The target is Gar1, a protein of the H/ACA RNA-protein complex, from a Candidatus Bathyarchaeota archaeon. The site combines strands bearing aromatic and aliphatic side chains, polar loops and helical basic residues.

Target sequence: MLGVILKVKGAIKIGKIVLKTLTNHLVAEAYEIPRIYELVYNKNGEEIGMVIDILGNVNTPFLTIKPSDRYKYKVNKLVGEDIFAIRFKGKPKQYNRSP

The starting binder is an antibody Fv: VH: EVQLVQSGPELKKPGASVKVSCKASGYTFTDHIINWVRQAPGQGLEWMGWIHAGGNATTYADDFKGRFVFSLDTSVSTAYLQISSLKAEDTAVYYCEREIGSDNWGQGTLVTVSS VL: DIQVTQSPSSLSASVGDRVTITCITSTDSGEDINWYQQKPGKVPKLLISGASDLEPGVPSRFSGSGSGTDFTLTISSLQPEDVATYYCLQLENFVATFGQGTKVEIK

A model of the two together, with the target as the first chain:
Amino acid sequence: MLGVILKVKGAIKIGKIVLKTLTNHLVAEAYEIPRIYELVYNKNGEEIGMVIDILGNVNTPFLTIKPSDRYKYKVNKLVGEDIFAIRFKGKPKQYNRSP
Amino acid sequence: EVQLVQSGPELKKPGASVKVSCKASGYTFTDHIINWVRQAPGQGLEWMGWIHAGGNATTYADDFKGRFVFSLDTSVSTAYLQISSLKAEDTAVYYCEREIGSDNWGQGTLVTVSS
Amino acid sequence: DIQVTQSPSSLSASVGDRVTITCITSTDSGEDINWYQQKPGKVPKLLISGASDLEPGVPSRFSGSGSGTDFTLTISSLQPEDVATYYCLQLENFVATFGQGTKVEIK
């Protein structure tokens, strides 16, 4: 039996940014539904923003994303980018943030 | 403001263990990755891996799979690097960083391993 | 395995000189190269992200260029405070790889 080194669960593609809003937020199509306030990353592992809303219906969900500080003055660079979230196995997160 | 404050320098003998702490403030600790970087004296920067502070997701660089363990105490917004079975070549400054490839670094912790 | 090679490993130049440091990656990086400056005894400071985007507060004499596998950091007019070691960083698939560094000194 070949020993398989299990990849630690990592980032998965959860959507694609399709536009920016006049309020300097991003709208993404969602392939998977994240949690509100979950951070999203580009394909390389750079933090690009935070999910602040989930819109649409189960068949056509969209995300509203607040860009990170690095991107808040260059959000146009993110339009068309795939977005990734880090997924966890098993344990519930402790959450103590106030929105 | 984002701050990462690391524990002070350590002097250890070969075979001992060390636990470096990285205390975060100014942001929601459990939302972010803590990245670890090593720099041996007079040498370059070497990526060690990361841990997501919201859970147990980790990635270790190949050279750091084994004796190097990332851990967390979310009640005090602190990440830890534990190094077991210390060797002389583990002598280095160890940095924590919020997110990968960022500009939010701890001040570094010198670990010296000497007979 | 990703390899990131900087050249030169060190250089010596006069104040006012144009300095060029190269970073070559073994895999196509697109534009996913960051550049760091580390002065002696200090923590690394991010200068450039995304191959060419200057970070806030970084002097305009610094610039970055390149795509794919070949990347360049340029200091258009070297200043005494630019004495440091410079590192490129390739970030790919949540894995980071530093180049070995380039020491920059004043003649």
């Amino acid at each position: 039996m070949l020993g398989v080194i299990l990849k630690v669960k990592g980032a998965i593609k959860i959507g694609k940014i399709v536009l920016k809003t006049l309020t300097n937020h991003l709208v993404a199509e969602a392939y998977e539904i994240p949690r509100i306030y979950e951070l999203v990353y580009n394909k390389n592992g750079e933090e690009i923003g935070m999910v602040i809303d989930i819109l649409g219906n189960v068949n056509t969900p969209f995300l509203t994303i607040k860009p990170s500080d690095r991107y808040k003055y260059k959000v146009n660079k993110l339009v068309g980018e795939d977005i990734f979230a880090i997924r966890f196995k098993g344990k519930p997160k402790q959450y103590n943030r106030s929105p | 403001e984002v701050q990462l404050v690391q524990s002070g320098p350590e002097l250890k003998k070969p075979g001992a263990s060390v636990k470096v702490s990285c205390k975060a403030s100014g942001y929601t600790f459990t939302d972010h990755i803590i990245n670890w970087v090593r720099q041996a004296p007079g040498q370059g920067l070497e990526w060690m891996g990361w841990i997501h502070a919201g859970g147990n997701a980790t990635t270790y660089a190949d050279d750091f799979k084994g004796r190097f363990v990332f851990s967390l105490d979310t009640s005090v917004s602190t990440a830890y690097l534990q190094i077991s079975s210390l060797k002389a070549e583990d002598t280095a400054v160890y940095y924590c960083e919020r997110e990968i490839g960022s500009d939010n670094w701890g001040q570094g912790t010198l670990v010296t391993v000497s007979s | 395995d990703i390899q990131v090679t900087q050249s030169p490993s060190s250089l010596s130049a006069s104040v006012g000189d144009r300095v060029t440091i190269t970073c070559i990656t073994s895999t196509d990086s697109g534009e996913d190269i960051n550049w760091y400056q580390q002065k002696p005894g200090k923590v690394p400071k991010l200068l450039i992200s995304g191959a060419s985007d200057l970070e806030p507060g970084v002097p305009s004499r610094f610039s970055g260029s390149g795509s794919g596998t070949d990347f360049t950091l340029t200091i258009s007019s070297l200043q005494p405070e630019d004495v440091a070691t410079y590192y490129c960083l390739q970030l790919e698939n949540f894995v980071a790889t530093f180049g070995q560094g380039t020491k920059v000194e004043i003649k």

Numbering runs sequentially along each chain. Every structure, and every verdict on binding, comes from computation rather than measurement. Each design is compared with the working design, the best so far.

Heavy-chain E99 hydrogen-bonds to target Y41 and lies against E47, while light-chain D32 pairs with target K43 and N44. Would heavy-chain E99N + light-chain D32V be a gain or a loss for binding?

Result: A large predicted loss, with no reliable pose. Either substitution could cost hydrogen bonds.

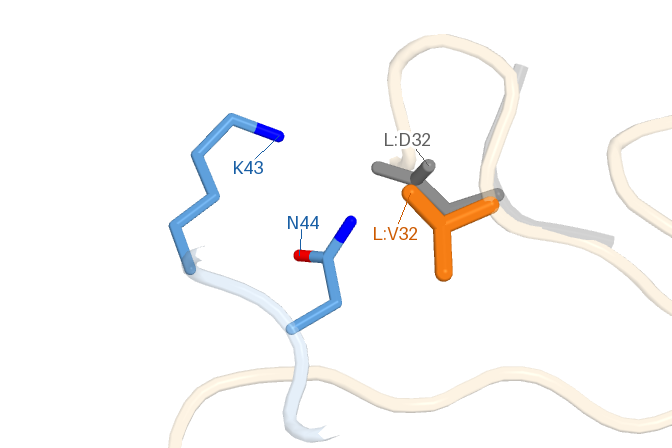
Light-chain D32V on the earlier pose near target K43 and N44, with the old side chain gray, the new orange and the target blue. Here and below, any dashes link polar atoms that lie close in one sampled model; a bond that most other predictions lack is treated as absent in the text.

Heavy-chain W50 rests on target I86, heavy-chain G54 grazes F88, and the backbone of heavy-chain G101 hydrogen-bonds to target R70. Is heavy-chain W50M + G54D + G101W an upgrade?

Result: No, a steep predicted downgrade, without a dependable pose. Losing an aromatic ring or crowding either glycine site might be responsible.

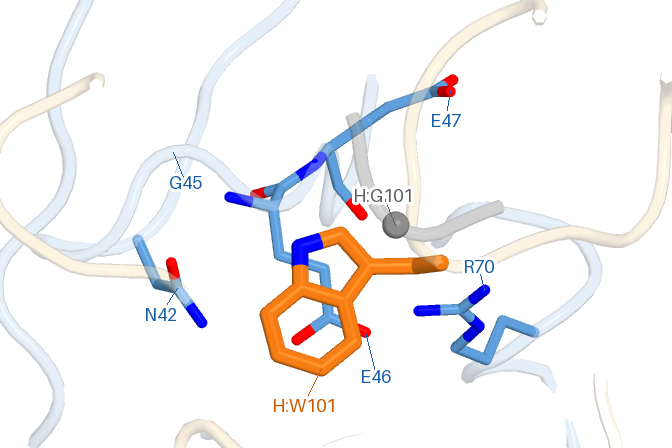
Heavy-chain G101W on the earlier pose, near target E47 and R70.

Light-chain F94 nestles among target A11, Y41, G45 and I86, and heavy-chain E99 bonds to Y41. Would heavy-chain E99K + light-chain F94Y make a stronger or a weaker candidate?

Result: Much weaker, the prediction suggests, and its placement is uncertain. Lysine could complement target E47, but may lose the Y41 bond, while tyrosine brings a hydroxyl into greasy surroundings.

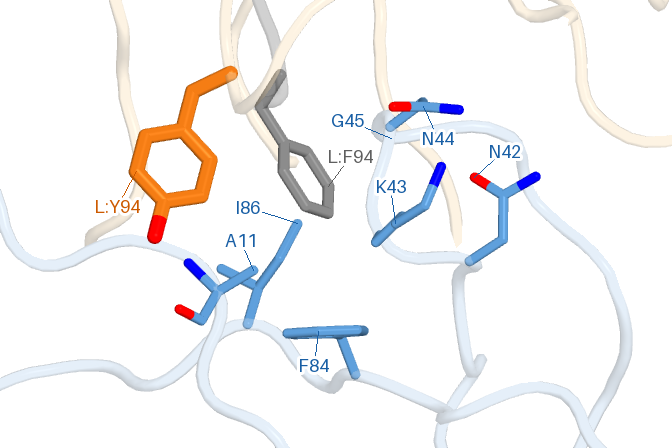
Light-chain F94Y on the earlier pose, near target A11, G45 and I86.

Heavy-chain H52 touches target I86 and F88, and light-chain D53 forms salt bridges with target K74 and K77. Does heavy-chain H52N + light-chain D53N hurt or help?

Result: It hurts predicted binding badly, leaving no convincing pose. Ring packing and charge pairing are both at risk.

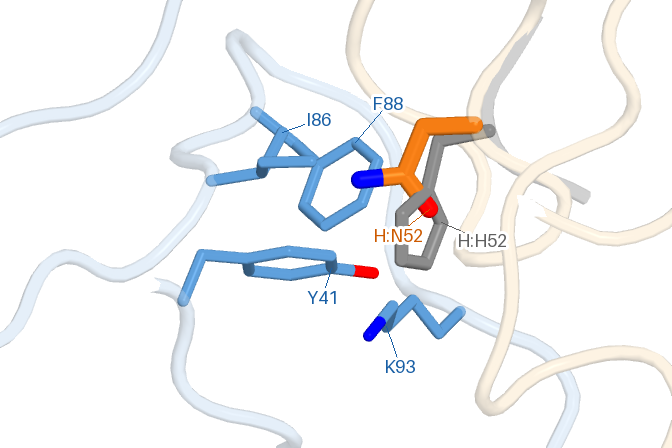
Heavy-chain H52N on the earlier pose, near target I86 and F88.

Heavy-chain G55 and N56 only brush target F88, with N56 also skimming target K89. Would heavy-chain G55T + N56D be a gain or a loss?

Result: A predicted gain, and this becomes the working design. T55 packs against target R87 and F88, while D56 makes no lasting contact. Heavy-chain H52 and A57 leave F88, and heavy-chain D31 loses its salt bridge to target R97. Threonine's added surface may outweigh these losses, though neither substitution is tested alone.

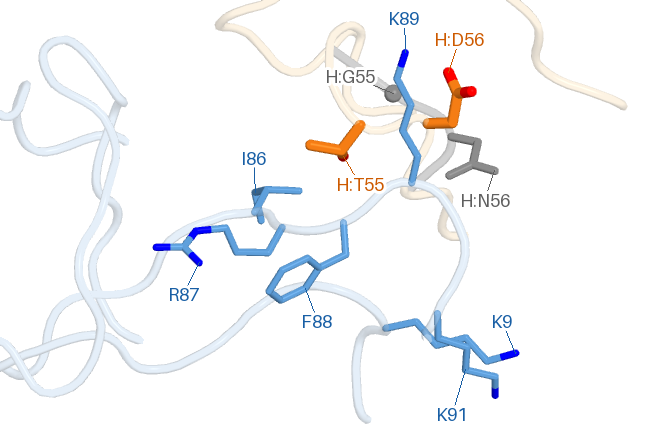
Heavy-chain G55T + N56D near target R87, F88 and K89.

Heavy-chain H32 and H52 lie against target L39 and I86 respectively, and light-chain E55 grazes target R70. Is heavy-chain H32V + H52I + light-chain E55Q an upgrade?

Result: No, a major computed downgrade, with no trustworthy pose. Branched side chains may fit poorly where flat rings sat, but the lost charge could also matter.

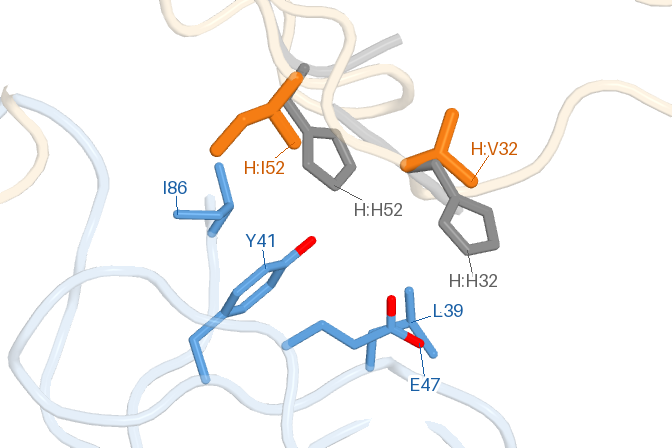
Heavy-chain H32V + H52I on the earlier pose, near target L39 and I86.

Light-chain F94 now contacts target V8, A11, Y41, N44, G45, F84 and I86, and shares a backbone hydrogen bond with N44. Would light-chain F94L be stronger or weaker?

Result: Far weaker in the model, which finds no settled pose. Leucine is also hydrophobic, so this pocket probably needs the size and flatness of phenylalanine.

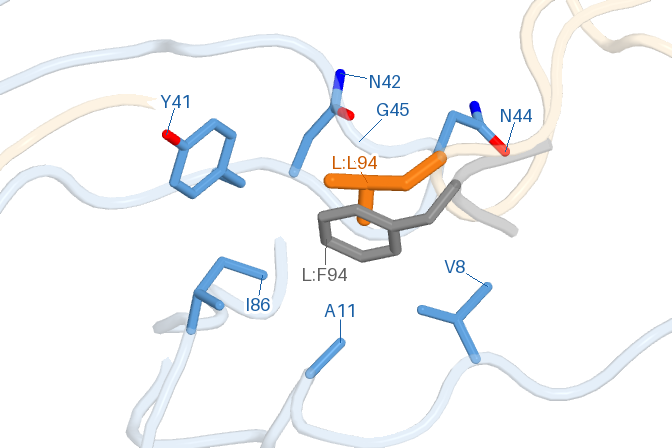
Light-chain F94L on the earlier pose, near target V8, A11 and Y41.

Heavy-chain D31 makes only glancing contact with target R35, Y37, L39 and Y41. Does heavy-chain D31N hurt or help?

Result: It is predicted to help, and is carried forward. N31 hydrogen-bonds to the backbone of target Y37, and light-chain D32 gains a bond to target N42. A neutral amide plausibly suits this partly hydrophobic patch better than an unpaired charge.

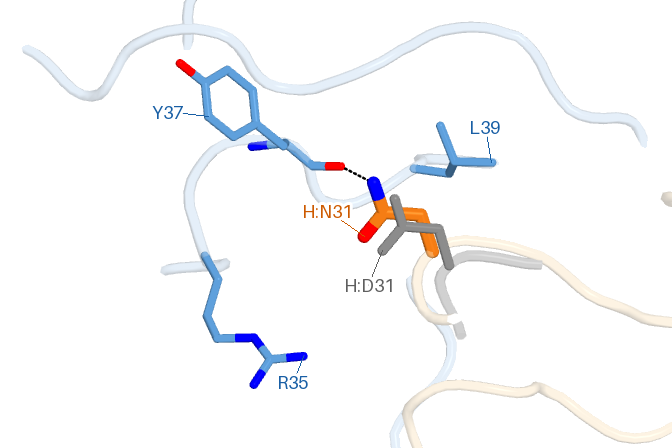
Heavy-chain D31N near target R35, Y37 and L39.

Light-chain E92 scarcely reaches target N44. Would light-chain E92R be a gain or a loss?

Result: Neither, by prediction, so the working design stands. R92 is equally peripheral, which may explain why reversing the charge is tolerated, although heavy-chain G101 loses its bond to target R70.

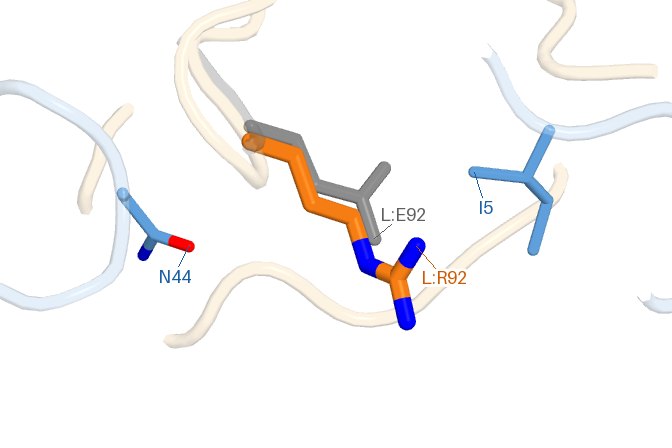
Light-chain E92R near target I5 and N44.

Light-chain D32 hydrogen-bonds to target N42 and N44, close to the similarly charged target E46. Is light-chain D32N an upgrade?

Result: No, a predicted sideways move, and it is not kept. N32 still lies against N44, but both hydrogen bonds go, as does a salt bridge between light-chain E55 and target R70. Relief from repulsion may offset those losses.

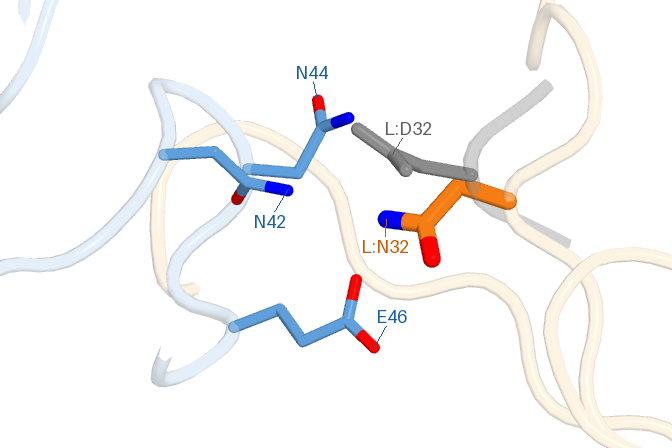
Light-chain D32N near target N42, N44 and E46.

Heavy-chain H52 leans on target I86, while heavy-chain T55 here just skims target I86 and F88, and heavy-chain T59 skims target V8. Would heavy-chain H52D + T55V + T59L be stronger or weaker?

Result: Much weaker, as modelled, with no clear pose. A charge beside hydrophobic I86 is one possible cause among the three changes.

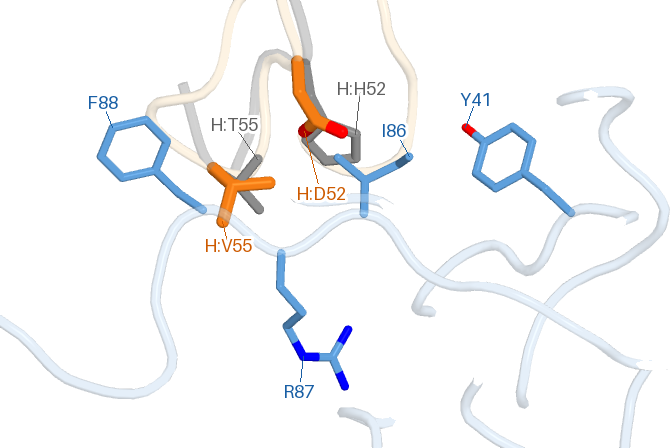
Heavy-chain H52D + T55V on the earlier pose, near target I86 and F88.

Heavy-chain I33 rests on target Y41, heavy-chain D56 grazes target F88, and light-chain F94 fills its pocket. Does heavy-chain I33M + D56L + light-chain F94H hurt or help?

Result: It sharply hurts predicted binding, and the pose is unresolved. A smaller, polar ring may fill the pocket poorly, though the heavy-chain substitutions could contribute.

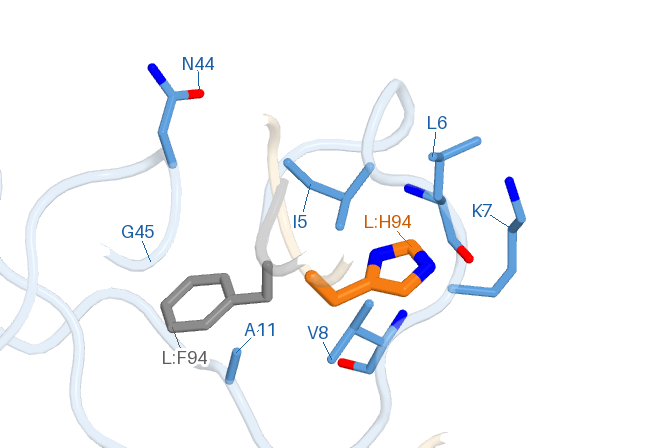
Light-chain F94H on the earlier pose, near target V8, A11 and N44.

Heavy-chain N31 bonds to the backbone of target Y37, light-chain D32 bonds to target N42 and N44, and light-chain E92 brushes N44. Would heavy-chain N31L + light-chain D32N + E92R be a gain or a loss?

Result: A computed gain, and all three enter the working design. L31 packs against target L39, N32 hydrogen-bonds to N44, and R92 stays peripheral, while light-chain E55 loses its salt bridge to target R70. Each light-chain substitution is neutral alone, which points toward the leucine contact, but a joint effect remains possible.

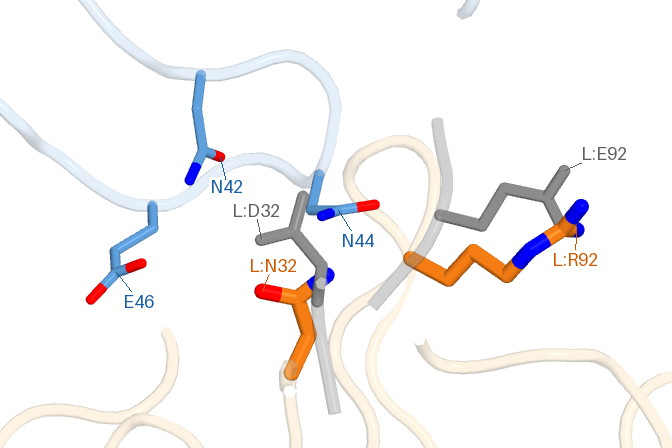
Light-chain D32N + E92R near target N42, N44 and E46.

Heavy-chain E99 bonds to target Y41, light-chain D53 pairs with target K74 and K77, and light-chain F94 occupies its pocket. Is heavy-chain E99D + light-chain D53N + F94G an upgrade?

Result: No, a severe predicted downgrade, lacking a credible pose. Shortening the acid, neutralizing D53 and emptying the pocket could each do harm.

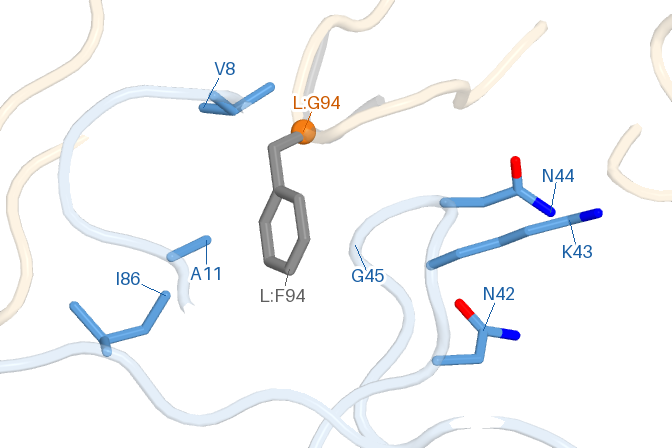
Light-chain F94G on the earlier pose, near target V8, A11 and I86.

Heavy-chain I33 sits against target Y41, and light-chain N93 lightly touches target V8, K43 and N44. Would heavy-chain I33V + light-chain N93Y be stronger or weaker?

Result: Weaker, according to the model. Y93 makes a backbone hydrogen bond with N44, but the shorter V33 hardly reaches Y41. The lost packing may outweigh the new bond.

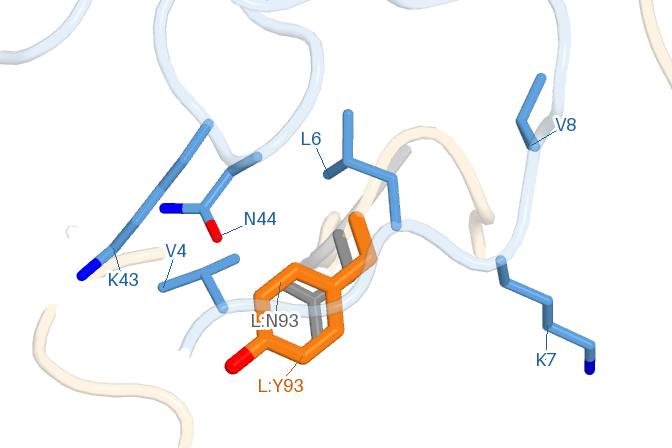
Light-chain N93Y near target V8, K43 and N44.

Heavy-chain T55 lies against target R87 and F88, heavy-chain G101 bonds to target R70, and light-chain F94 sits beside target V8 and F84. Does heavy-chain T55L + G101K + light-chain F94Y hurt or help?

Result: It greatly hurts computed binding, and no firm pose emerges. Lysine might be repelled by R70, and tyrosine may again misfit the pocket.

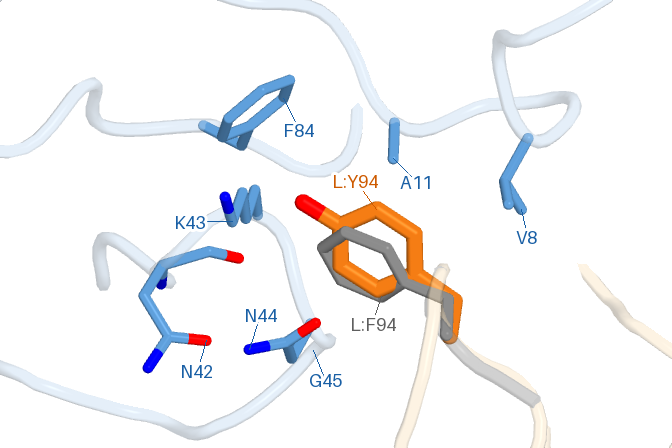
Light-chain F94Y on the earlier pose, near target V8, A11 and F84.

Heavy-chain L31 meets target L39, light-chain L91 covers target N44, G45 and E46, and light-chain N93 skims N44. Would heavy-chain L31F + light-chain L91D + N93L be a gain or a loss?

Result: A large predicted loss, with the pose in doubt. Aspartate would trade packing for a like charge near E46, although the other substitutions cannot be cleared.

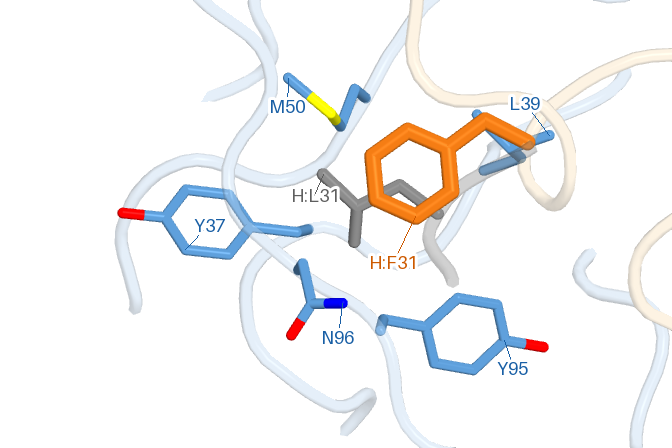
Heavy-chain L31F near target Y37, L39 and M50.

The best design overall carries heavy-chain D31L + G55T + N56D and light-chain D32N + E92R. It is predicted to bind far better than the start, with a confidently modelled interface.

Final sequence: VH: EVQLVQSGPELKKPGASVKVSCKASGYTFTLHIINWVRQAPGQGLEWMGWIHAGTDATTYADDFKGRFVFSLDTSVSTAYLQISSLKAEDTAVYYCEREIGSDNWGQGTLVTVSS VL: DIQVTQSPSSLSASVGDRVTITCITSTDSGENINWYQQKPGKVPKLLISGASDLEPGVPSRFSGSGSGTDFTLTISSLQPEDVATYYCLQLRNFVATFGQGTKVEIK

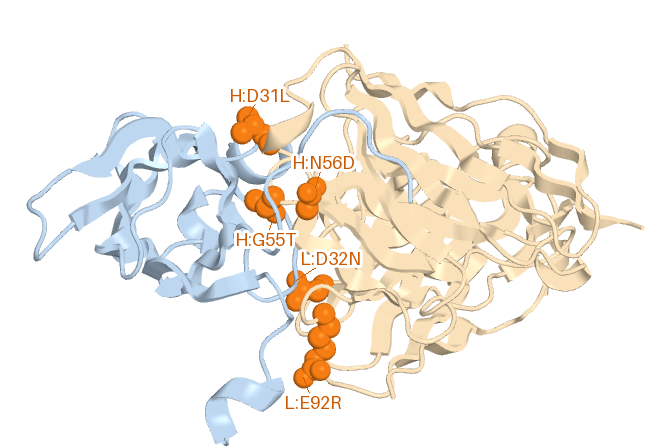
The final complex, with the target pale blue, the binder pale orange and side chains that differ from the start as orange spheres.

What does this target want from a binder? The predictions most clearly favor phenylalanine at light-chain 94, in the pocket lined by target V8, A11, Y41, F84 and I86, where even leucine fails. They favor an uncharged residue at heavy-chain 31, with leucine meeting target L39, and threonine at heavy-chain 55, introduced alongside D56, against target R87 and F88. Light-chain 32 accepts aspartate or asparagine beside target N44, and light-chain 92 tolerates either charge.

Other contacts seem worth keeping, though they are changed only in combinations. Heavy-chain H32, I33, W50 and H52 supply rings and hydrophobic bulk over target L39, Y41 and I86, and light-chain L91 covers the target's N44 loop. Heavy-chain E99 bonds to target Y41, heavy-chain G101 offers its backbone to target R70, and acidic light-chain D53 meets target K74 and K77. The predictions argue against shrinking these packing residues, making them acidic, adding bulk at heavy-chain 101 or neutralizing light-chain D53.